# Substitutions in a minibinder against an AIG2-like domain protein

The binder covered a largely helical patch on a gamma-glutamylcyclotransferase AIG2-like domain-containing protein from Nitrospinota. Methionine, leucine and alanine offered nonpolar surface there, bordered by charged residues, loops and strands.

Target sequence: MSEKISVFTYNELMNEDYFKEMGFDCIEKVTVTLSAQRLVFNRLPPEGTGAEGQGLPNIEPTPNNAGMMEGVLYEMKDDFLPKLDEFHGYPSECNRKLMELNRHDFNTVRGIVYFAQPNRIGEKLKPNKALMQLYKKTRKEMTMLYFARLMNTRTCD

Starting binder, 67 residues: MPRRLSDAEKERILDEIYRYGYSPSVPIDDEVYRQLRRYLERRIREAARAGDPERYRRYARYLFLPQ

A model of the two together, with the target as the first chain:
């Protein structure tokens, strides 16, 4: 199938330089929002990796669908799906599903969203400084208000 | 510290975000974020109603990408 896919990224892949360094390429890129979910850092690193107390980015449903989070939606050739799966450790580390996303022009689109498997969610985890520095370098892909909230995140190191 | 912020406090925090990219005076947790978002939406509506494009842009810049 020489088709196209769209993937919503809220982890290191939000940074386009990092995205390309990992061997990905896109046809189109746009910042979108995911409603009724919030960004959390409760995904356990793969066994034998990561520092004590370190959590990786994940999504979490919010009470009363009140939450929202921002991410970068990449339109890509579907040839990249195995590589995206490898990056996220699908299916053992993460699952994925198609979700509805909101563009800033009020149109909706659908994209693949990766999220931690239930058995890969931990408690009281925090991102490391390296990830937060990467988010800081990714400022231009976020609204000013969301960026200010994201930078409030405490780290494990 | 999830207290109701006054409009003056909200303006101060927004100015910090504009100047520095973050707020050194108040942590932007979920509650503060929600209050600021509601305030911005209100001010944007008011500016649109008044036909004031300068005021509209002043508040809209926090909720839309600058590009």
């Amino acid at each position: 199938m020489s088709e196209k896919i769209s993937v919503f990224t809220y982890n290191e892949l939000m940074n386009e330089d990092y995205f390309k360094e990992m061997g990905f390429d896109c046809i189109e890129k746009v910042t979108v929002t995911l409603s009724a979910q919030r960004l959390v850092f409760n995904r356990l690193p793969p066994e034998g990796t990561g520092a004590e107390g370190q959590g990786l980015p994940n999504i979490e449903p919010t009470p009363n669908n009140a939450g929202m989070m921002e991410g970068v939606l990449y339109e890509m050739k579907d040839d990249f799906l195995p590589k995206l799966d490898e990056f996220h450790g699908y299916p053992s580390e993460c699952n994925r599903k198609l979700m509805e996303l909101n563009r800033h022009d009020f149109n909706t689109v659908r994209g693949i969203v990766y999220f931690a498997q239930p058995n890969r969610i931990g408690e009281k985890l925090k991102p490391n400084k390296a990830l937060m520095q990467l988010y800081k370098k990714t400022r231009k892909e976020m609204t000013m208000l969301y960026f200010a909230r994201l930078m409030n995140t405490r780290t494990c190191d | 510290m999830p207290r109701r912020l006054s409009d003056a406090e909200k303006e101060r925090i927004l100015d910090e975000i504009y100047r520095y990219g973050y707020s050194p005076s108040v942590p932007i947790d979920d509650e503060v974020y929600r209050q600021l978002r509601r305030y911005l939406e209100r001010r944007i509506r008011e500016a649109a109603r008044a036909g004031d494009p300068e005021r509209y842009r002043r508040y809209a810049r926090y909720l839309f990408l600058p590009q």

The binder's three helices and adjoining loops met the target around its M144, L145, A148 and R149. All structures and outcomes here were computed, and no affinity was measured. Each trial modified the reference, the leading design at that point, and substitutions were carried forward only where stated.

## Trial 1: Y33E + Y62W

Predicted affinity decreased. Binder Y33, in helix 2, had rested against target L145 and R149, while Y62, in helix 3, had touched target M144 and hydrogen-bonded to L145, backbone to backbone. The variant could not be placed reliably, so neither the added charge nor the larger ring could be singled out.

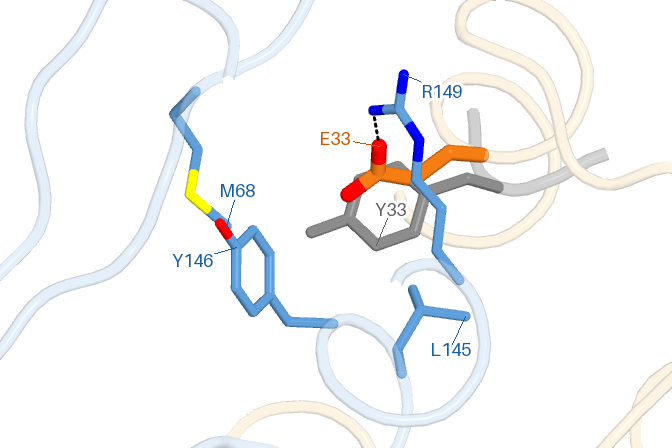
Y33E is shown near target M68, L145, Y146 and R149, with the old side chain gray, the new one orange and target residues blue. In every panel, a dashed line is a polar contact in that particular model; the text goes by what most predictions agree on, which may be fewer bonds.

## Trial 2: I17F + I28D

This pair lowered predicted affinity. Binder I17, in helix 1, had contacted target M144 and A148, and loop residue I28 had contacted target A148 and R149. No dependable binding arrangement emerged. Extra bulk or charge beside the small, nonpolar alanine may have fitted poorly.

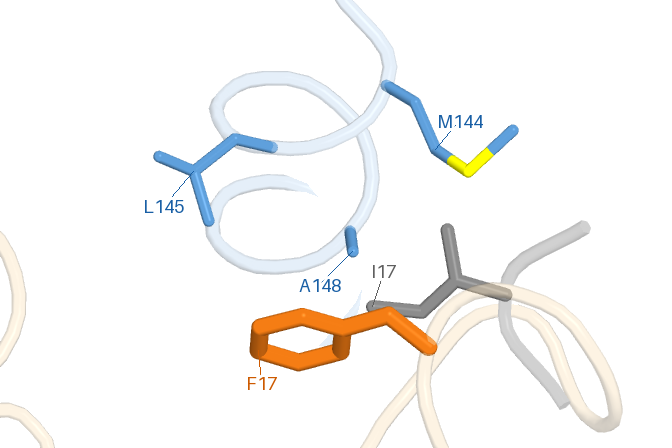
I17F is shown with target M144, L145 and A148.

## Trial 3: Y62H + L65H

Predicted affinity increased, and this design became the reference. Binder H62 kept the backbone bond to target L145 and added a hydrogen bond involving target T143. In the terminal loop, L65 had lain against target T31, E141, M142 and T143. H65 kept all but T143 and gained hydrogen bonds to target H104 and the K140 backbone. Binder I28 also gained one to target N152.

Histidine offers both a flat ring and hydrogen-bonding nitrogens, which plausibly suited this partly polar edge, although the two contributions were not separated.

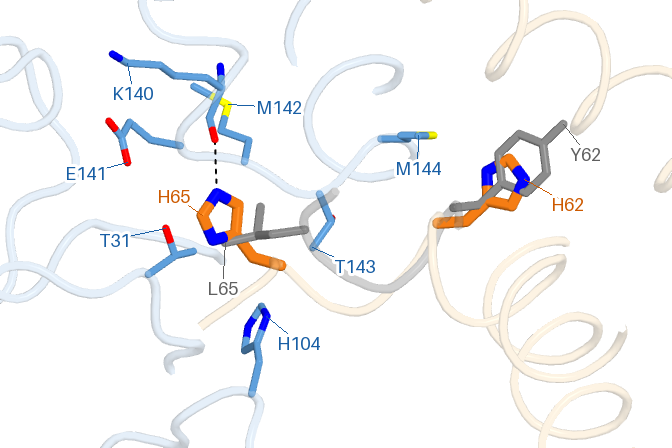
L65H and Y62H are shown with target T31, H104 and K140 through M144.

## Trial 4: Y18K

Predicted affinity was essentially unchanged, and the reference stayed. Binder Y18, in helix 1, had leaned on target M144, which lysine only grazed. That ring contact therefore seemed to contribute little.

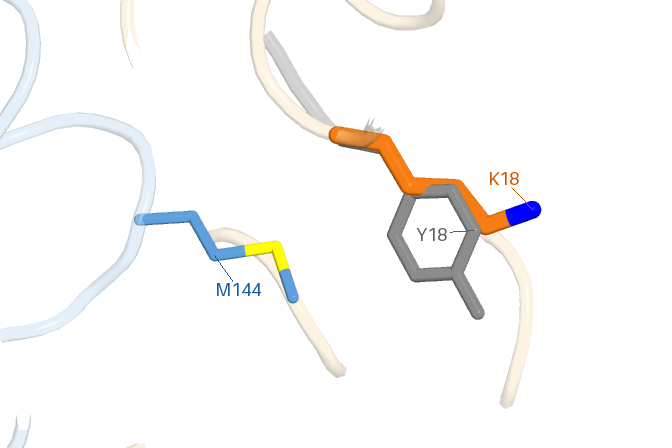
Y18K is shown beside target M144.

## Trial 5: F64L + Q67K

A large decrease in predicted affinity followed. In the binder's terminal loop, F64 had contacted target H104 and F106, and Q67 had contacted H104. Both replacements merely brushed other residues. The binder shifted, gaining contacts through I17 and Y33 but losing the bonds from its H62 to target L145 and its H65 to target H104. The original loop may have anchored its orientation.

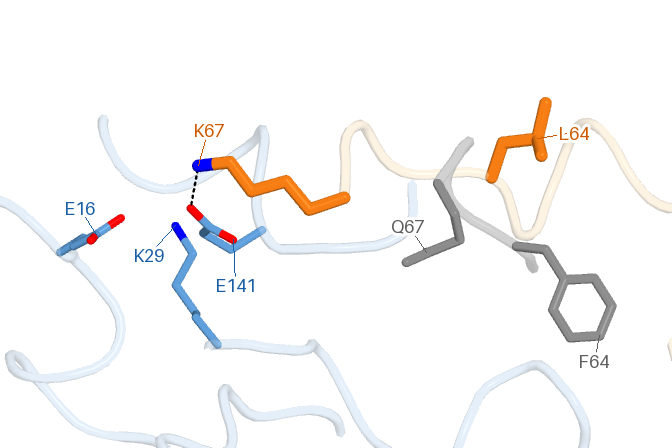
F64L and Q67K are shown with target E16, K29 and E141, with the old binder overlaid on the new pose.

## Trial 6: Y18F + H62A

Predicted affinity fell. Binder F18 still met target M144, and A62 retained the backbone bond to target L145 but lost the bond with T143. Since position 18 had tolerated lysine, removing the histidine ring was the likelier cause.

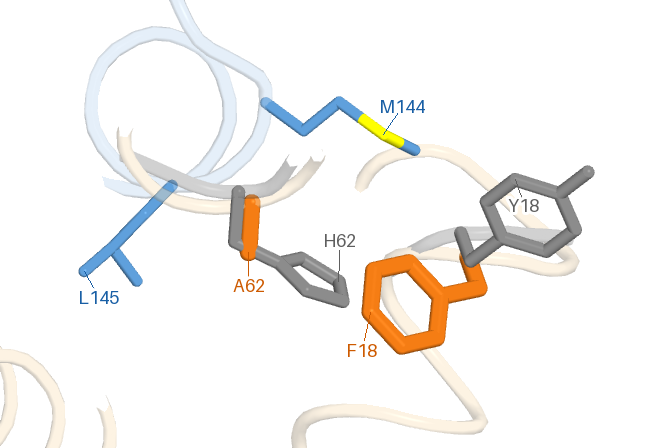
H62A and Y18F are shown with target M144 and L145.

## Trial 7: L63V

This substitution increased predicted affinity and was carried into the new reference. At binder position 63, in helix 3, leucine and valine both contacted target L145. The shorter side chain may have fitted more comfortably, but the contacts did not explain the gain.

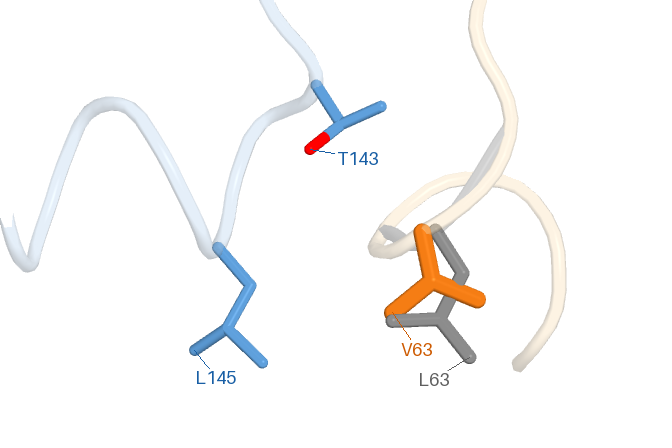
L63V is shown with target T143 and L145.

## Trial 8: Y33E + F64L

Predicted affinity dropped sharply. Binder E33 formed a salt bridge with target R149 but gave up tyrosine's contact with L145. Binder L64 lost target H104 and F106, and neighboring H65 also let go of H104. New contacts, including the charge pair, apparently could not make up for losing both aromatic rings.

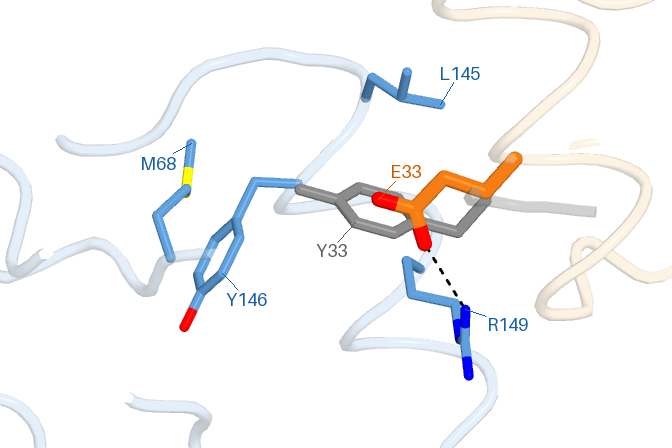
Y33E is shown with target M68, L145, Y146 and R149.

## Trial 9: H65Q + Q67V

The pair caused a large decrease in predicted affinity. Binder H65 had bridged target T31, H104 and K140 through M142, with Q67 also touching H104. The modelled complex became too uncertain to read new contacts. Glutamine can hydrogen-bond but lacks a rigid ring, a possible explanation that could not be separated from the valine's effect.

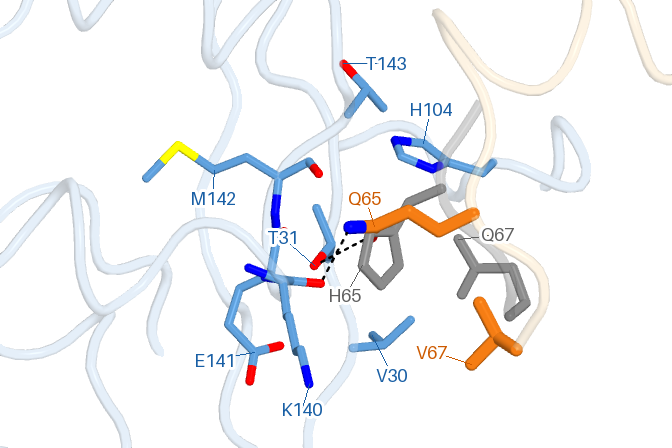
H65Q and Q67V are shown with target V30, T31, H104 and K140 through T143.

## Trial 10: I28L + F64Y

Predicted affinity decreased. Binder L28 preserved isoleucine's contacts with target A148, R149 and N152, and Y64 preserved phenylalanine's with target H104 and F106. Altered branching or the extra hydroxyl might have mattered, but the contacts left the loss unexplained.

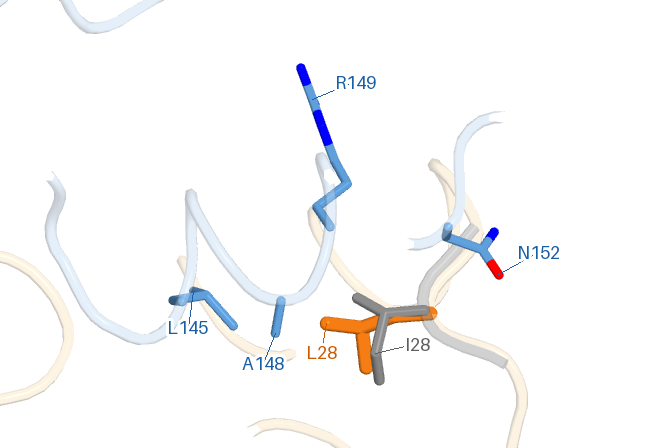
I28L is shown with target L145, A148, R149 and N152.

## Trial 11: H62E

On its own, this substitution greatly decreased predicted affinity. In the current reference, binder H62 hydrogen-bonded with target T143 and the backbones of M144 and L145, whereas glutamate only skimmed them. Binder R61 also lost target M144, and H65 lost its packing against target H104. A negative charge probably sat poorly so close to the target backbone, loosening the neighbors too.

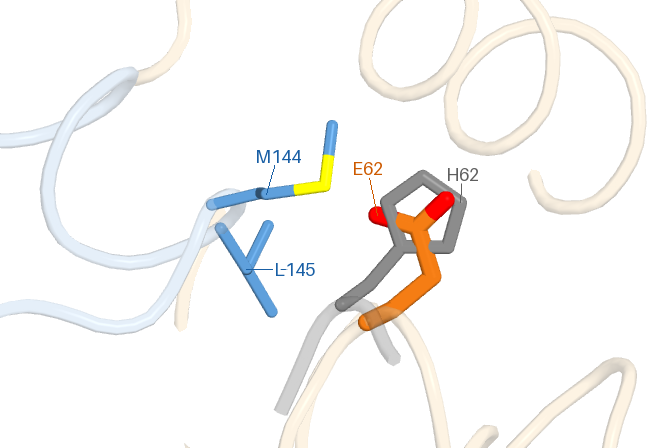
H62E is shown with target M144 and L145.

## Trial 12: Y56K + R61N

These helix 3 substitutions reduced predicted affinity. Binder Y56 had made marginal contact with target F106, and lysine found no lasting partner. Binder R61 had lain along target M144, which the shorter asparagine scarcely reached. Arginine's long carbon chain may have supplied useful packing, although either change could have contributed.

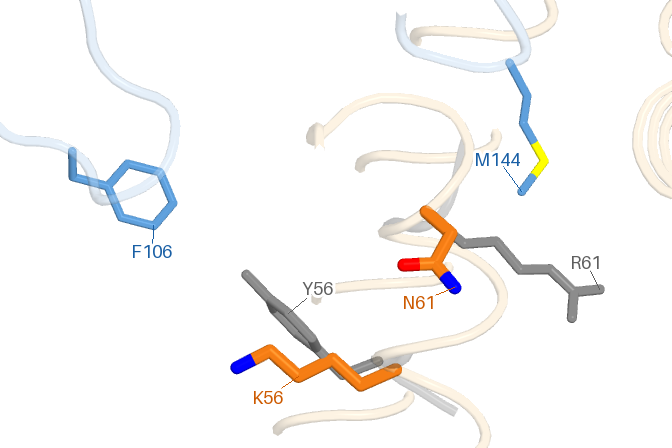
R61N and Y56K are shown with target F106 and M144.

## Trial 13: D30Y + V63Y

Predicted affinity decreased steeply. Binder D30, in helix 2, traded its salt bridge with target R149 for a tyrosine contact with target R38. Binder Y63 lost valine's contact with target L145, and the backbone bond from binder H62 to L145 disappeared. Both the lost charge pair and crowding at position 63 were plausible causes.

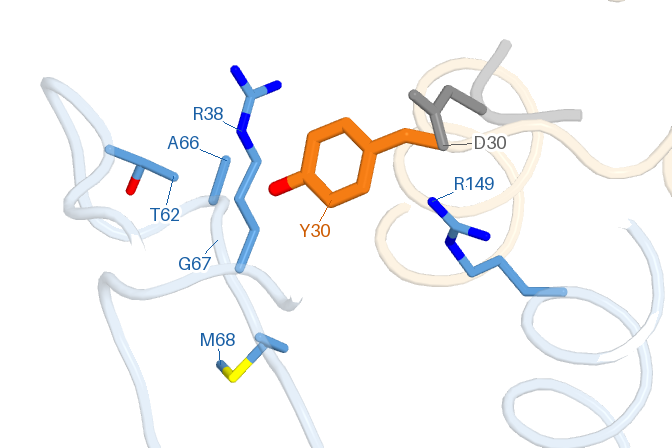
D30Y is shown with target R38, T62, A66, G67, M68 and R149.

## Trial 14: Y22Q + Y33F

Predicted affinity rose, and both substitutions entered the reference. Binder position 22, in a loop, had no persistent target contact before or after. Binder F33 kept target L145 and R149 and reached M68, which binder R37 no longer touched. Removing the hydroxyl may have suited this largely nonpolar patch, though an indirect effect of Q22 remained possible.

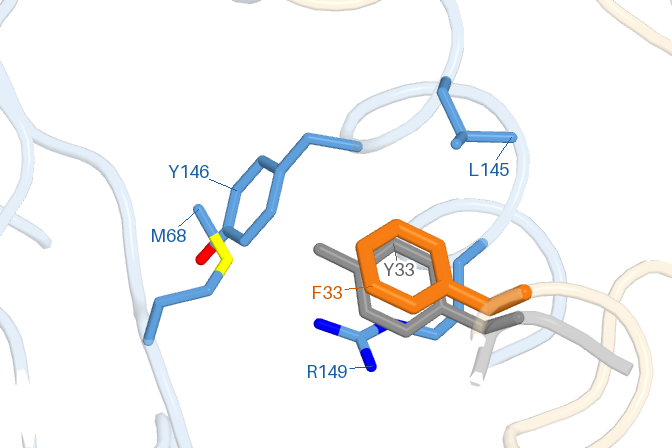
Y33F is shown with target M68, L145, Y146 and R149.

## Trial 15: I28L + L40S

The result was a decrease in predicted affinity. Binder L28 still contacted target A148 and R149 but lost the hydrogen bond to N152. In helix 2, serine removed binder L40's faint contact with target L145. Binder R61 replaced H62 in bonding to the target M144 backbone. Leucine at 28 had now appeared in two unfavorable pairs, which suggested a preference for isoleucine without establishing it.

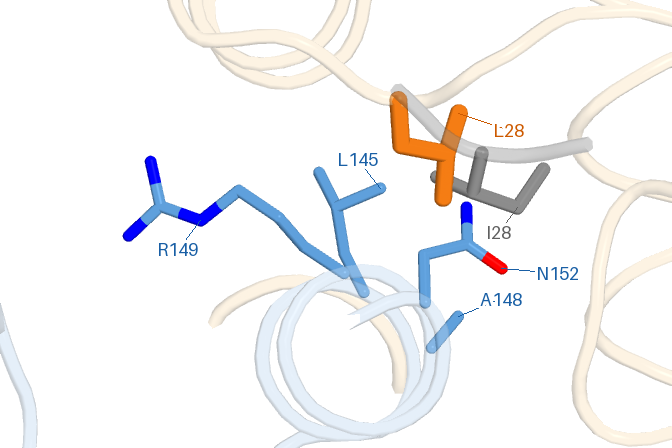
I28L is shown with target L145, A148, R149 and N152.

## Trial 16: P2S + H65F

Predicted affinity decreased greatly. Binder position 2, near the N-terminus, held no stable target contact in either form. Binder H65 had hydrogen-bonded with target T31, H104 and K140, whereas F65 kept only a glancing contact with H104. Position 65 was thus the likelier cause, suggesting that a ring without polar atoms was insufficient.

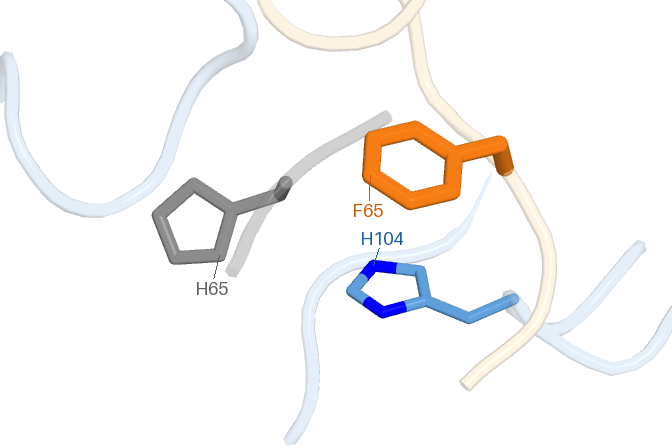
H65F is shown with target H104, with the old binder overlaid on the new pose.

## Trial 17: Y18F

Predicted affinity held about level, so the reference was retained. Binder F18 contacted target M144 as tyrosine had, while binder R37 regained target M68 and R61 lost M144. The hydroxyl seemed dispensable, supporting H62A as the source of the decrease in trial 6.

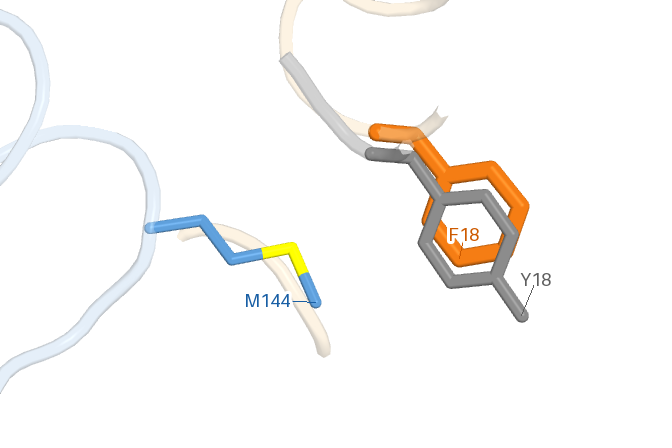
Y18F is shown beside target M144.

## The resulting design

The best design came from trial 14 and carried Y22Q + Y33F + Y62H + L63V + L65H. Its interface was modelled with confidence, and its predicted affinity was far above that of the starting binder.

Final sequence: MPRRLSDAEKERILDEIYRYGQSPSVPIDDEVFRQLRRYLERRIREAARAGDPERYRRYARHVFHPQ

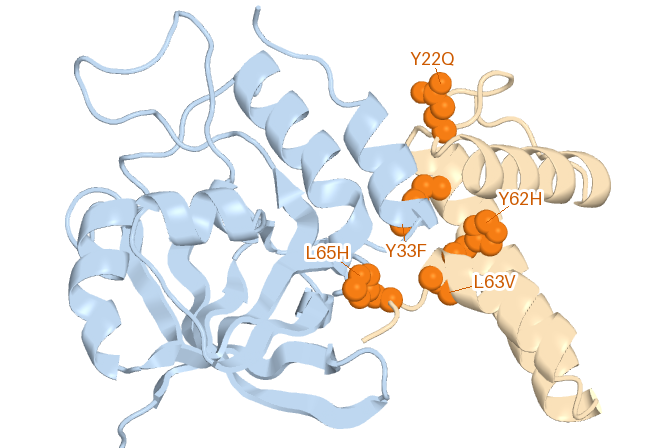
The whole final complex is shown with the target pale blue, the binder pale orange and side chains that differ from the start as orange spheres.

## What this target wants from a binder

The predictions favored nonpolar coverage of target M144, L145 and A148 by binder I17, I28, F33 and L36, with a compact valine at 63. Binder R61 lay along target M144, and D30 supplied a salt bridge to target R149. Binder position 18 tolerated aromatic or basic side chains.

At the more polar edge, they favored histidine at binder 62, against the target's M144 and L145 backbone, and at 65, bonding with target T31, H104 and K140. Between them, binder F64 met target H104 and F106.

The clearest thing to avoid was glutamate at binder 62. Designs with acidic residues at 28 or 33, bulkier side chains at 17 or 63, or replacements for D30, F64 or H65 also had lower predicted affinity, though those preferences rested on paired substitutions and were less certain.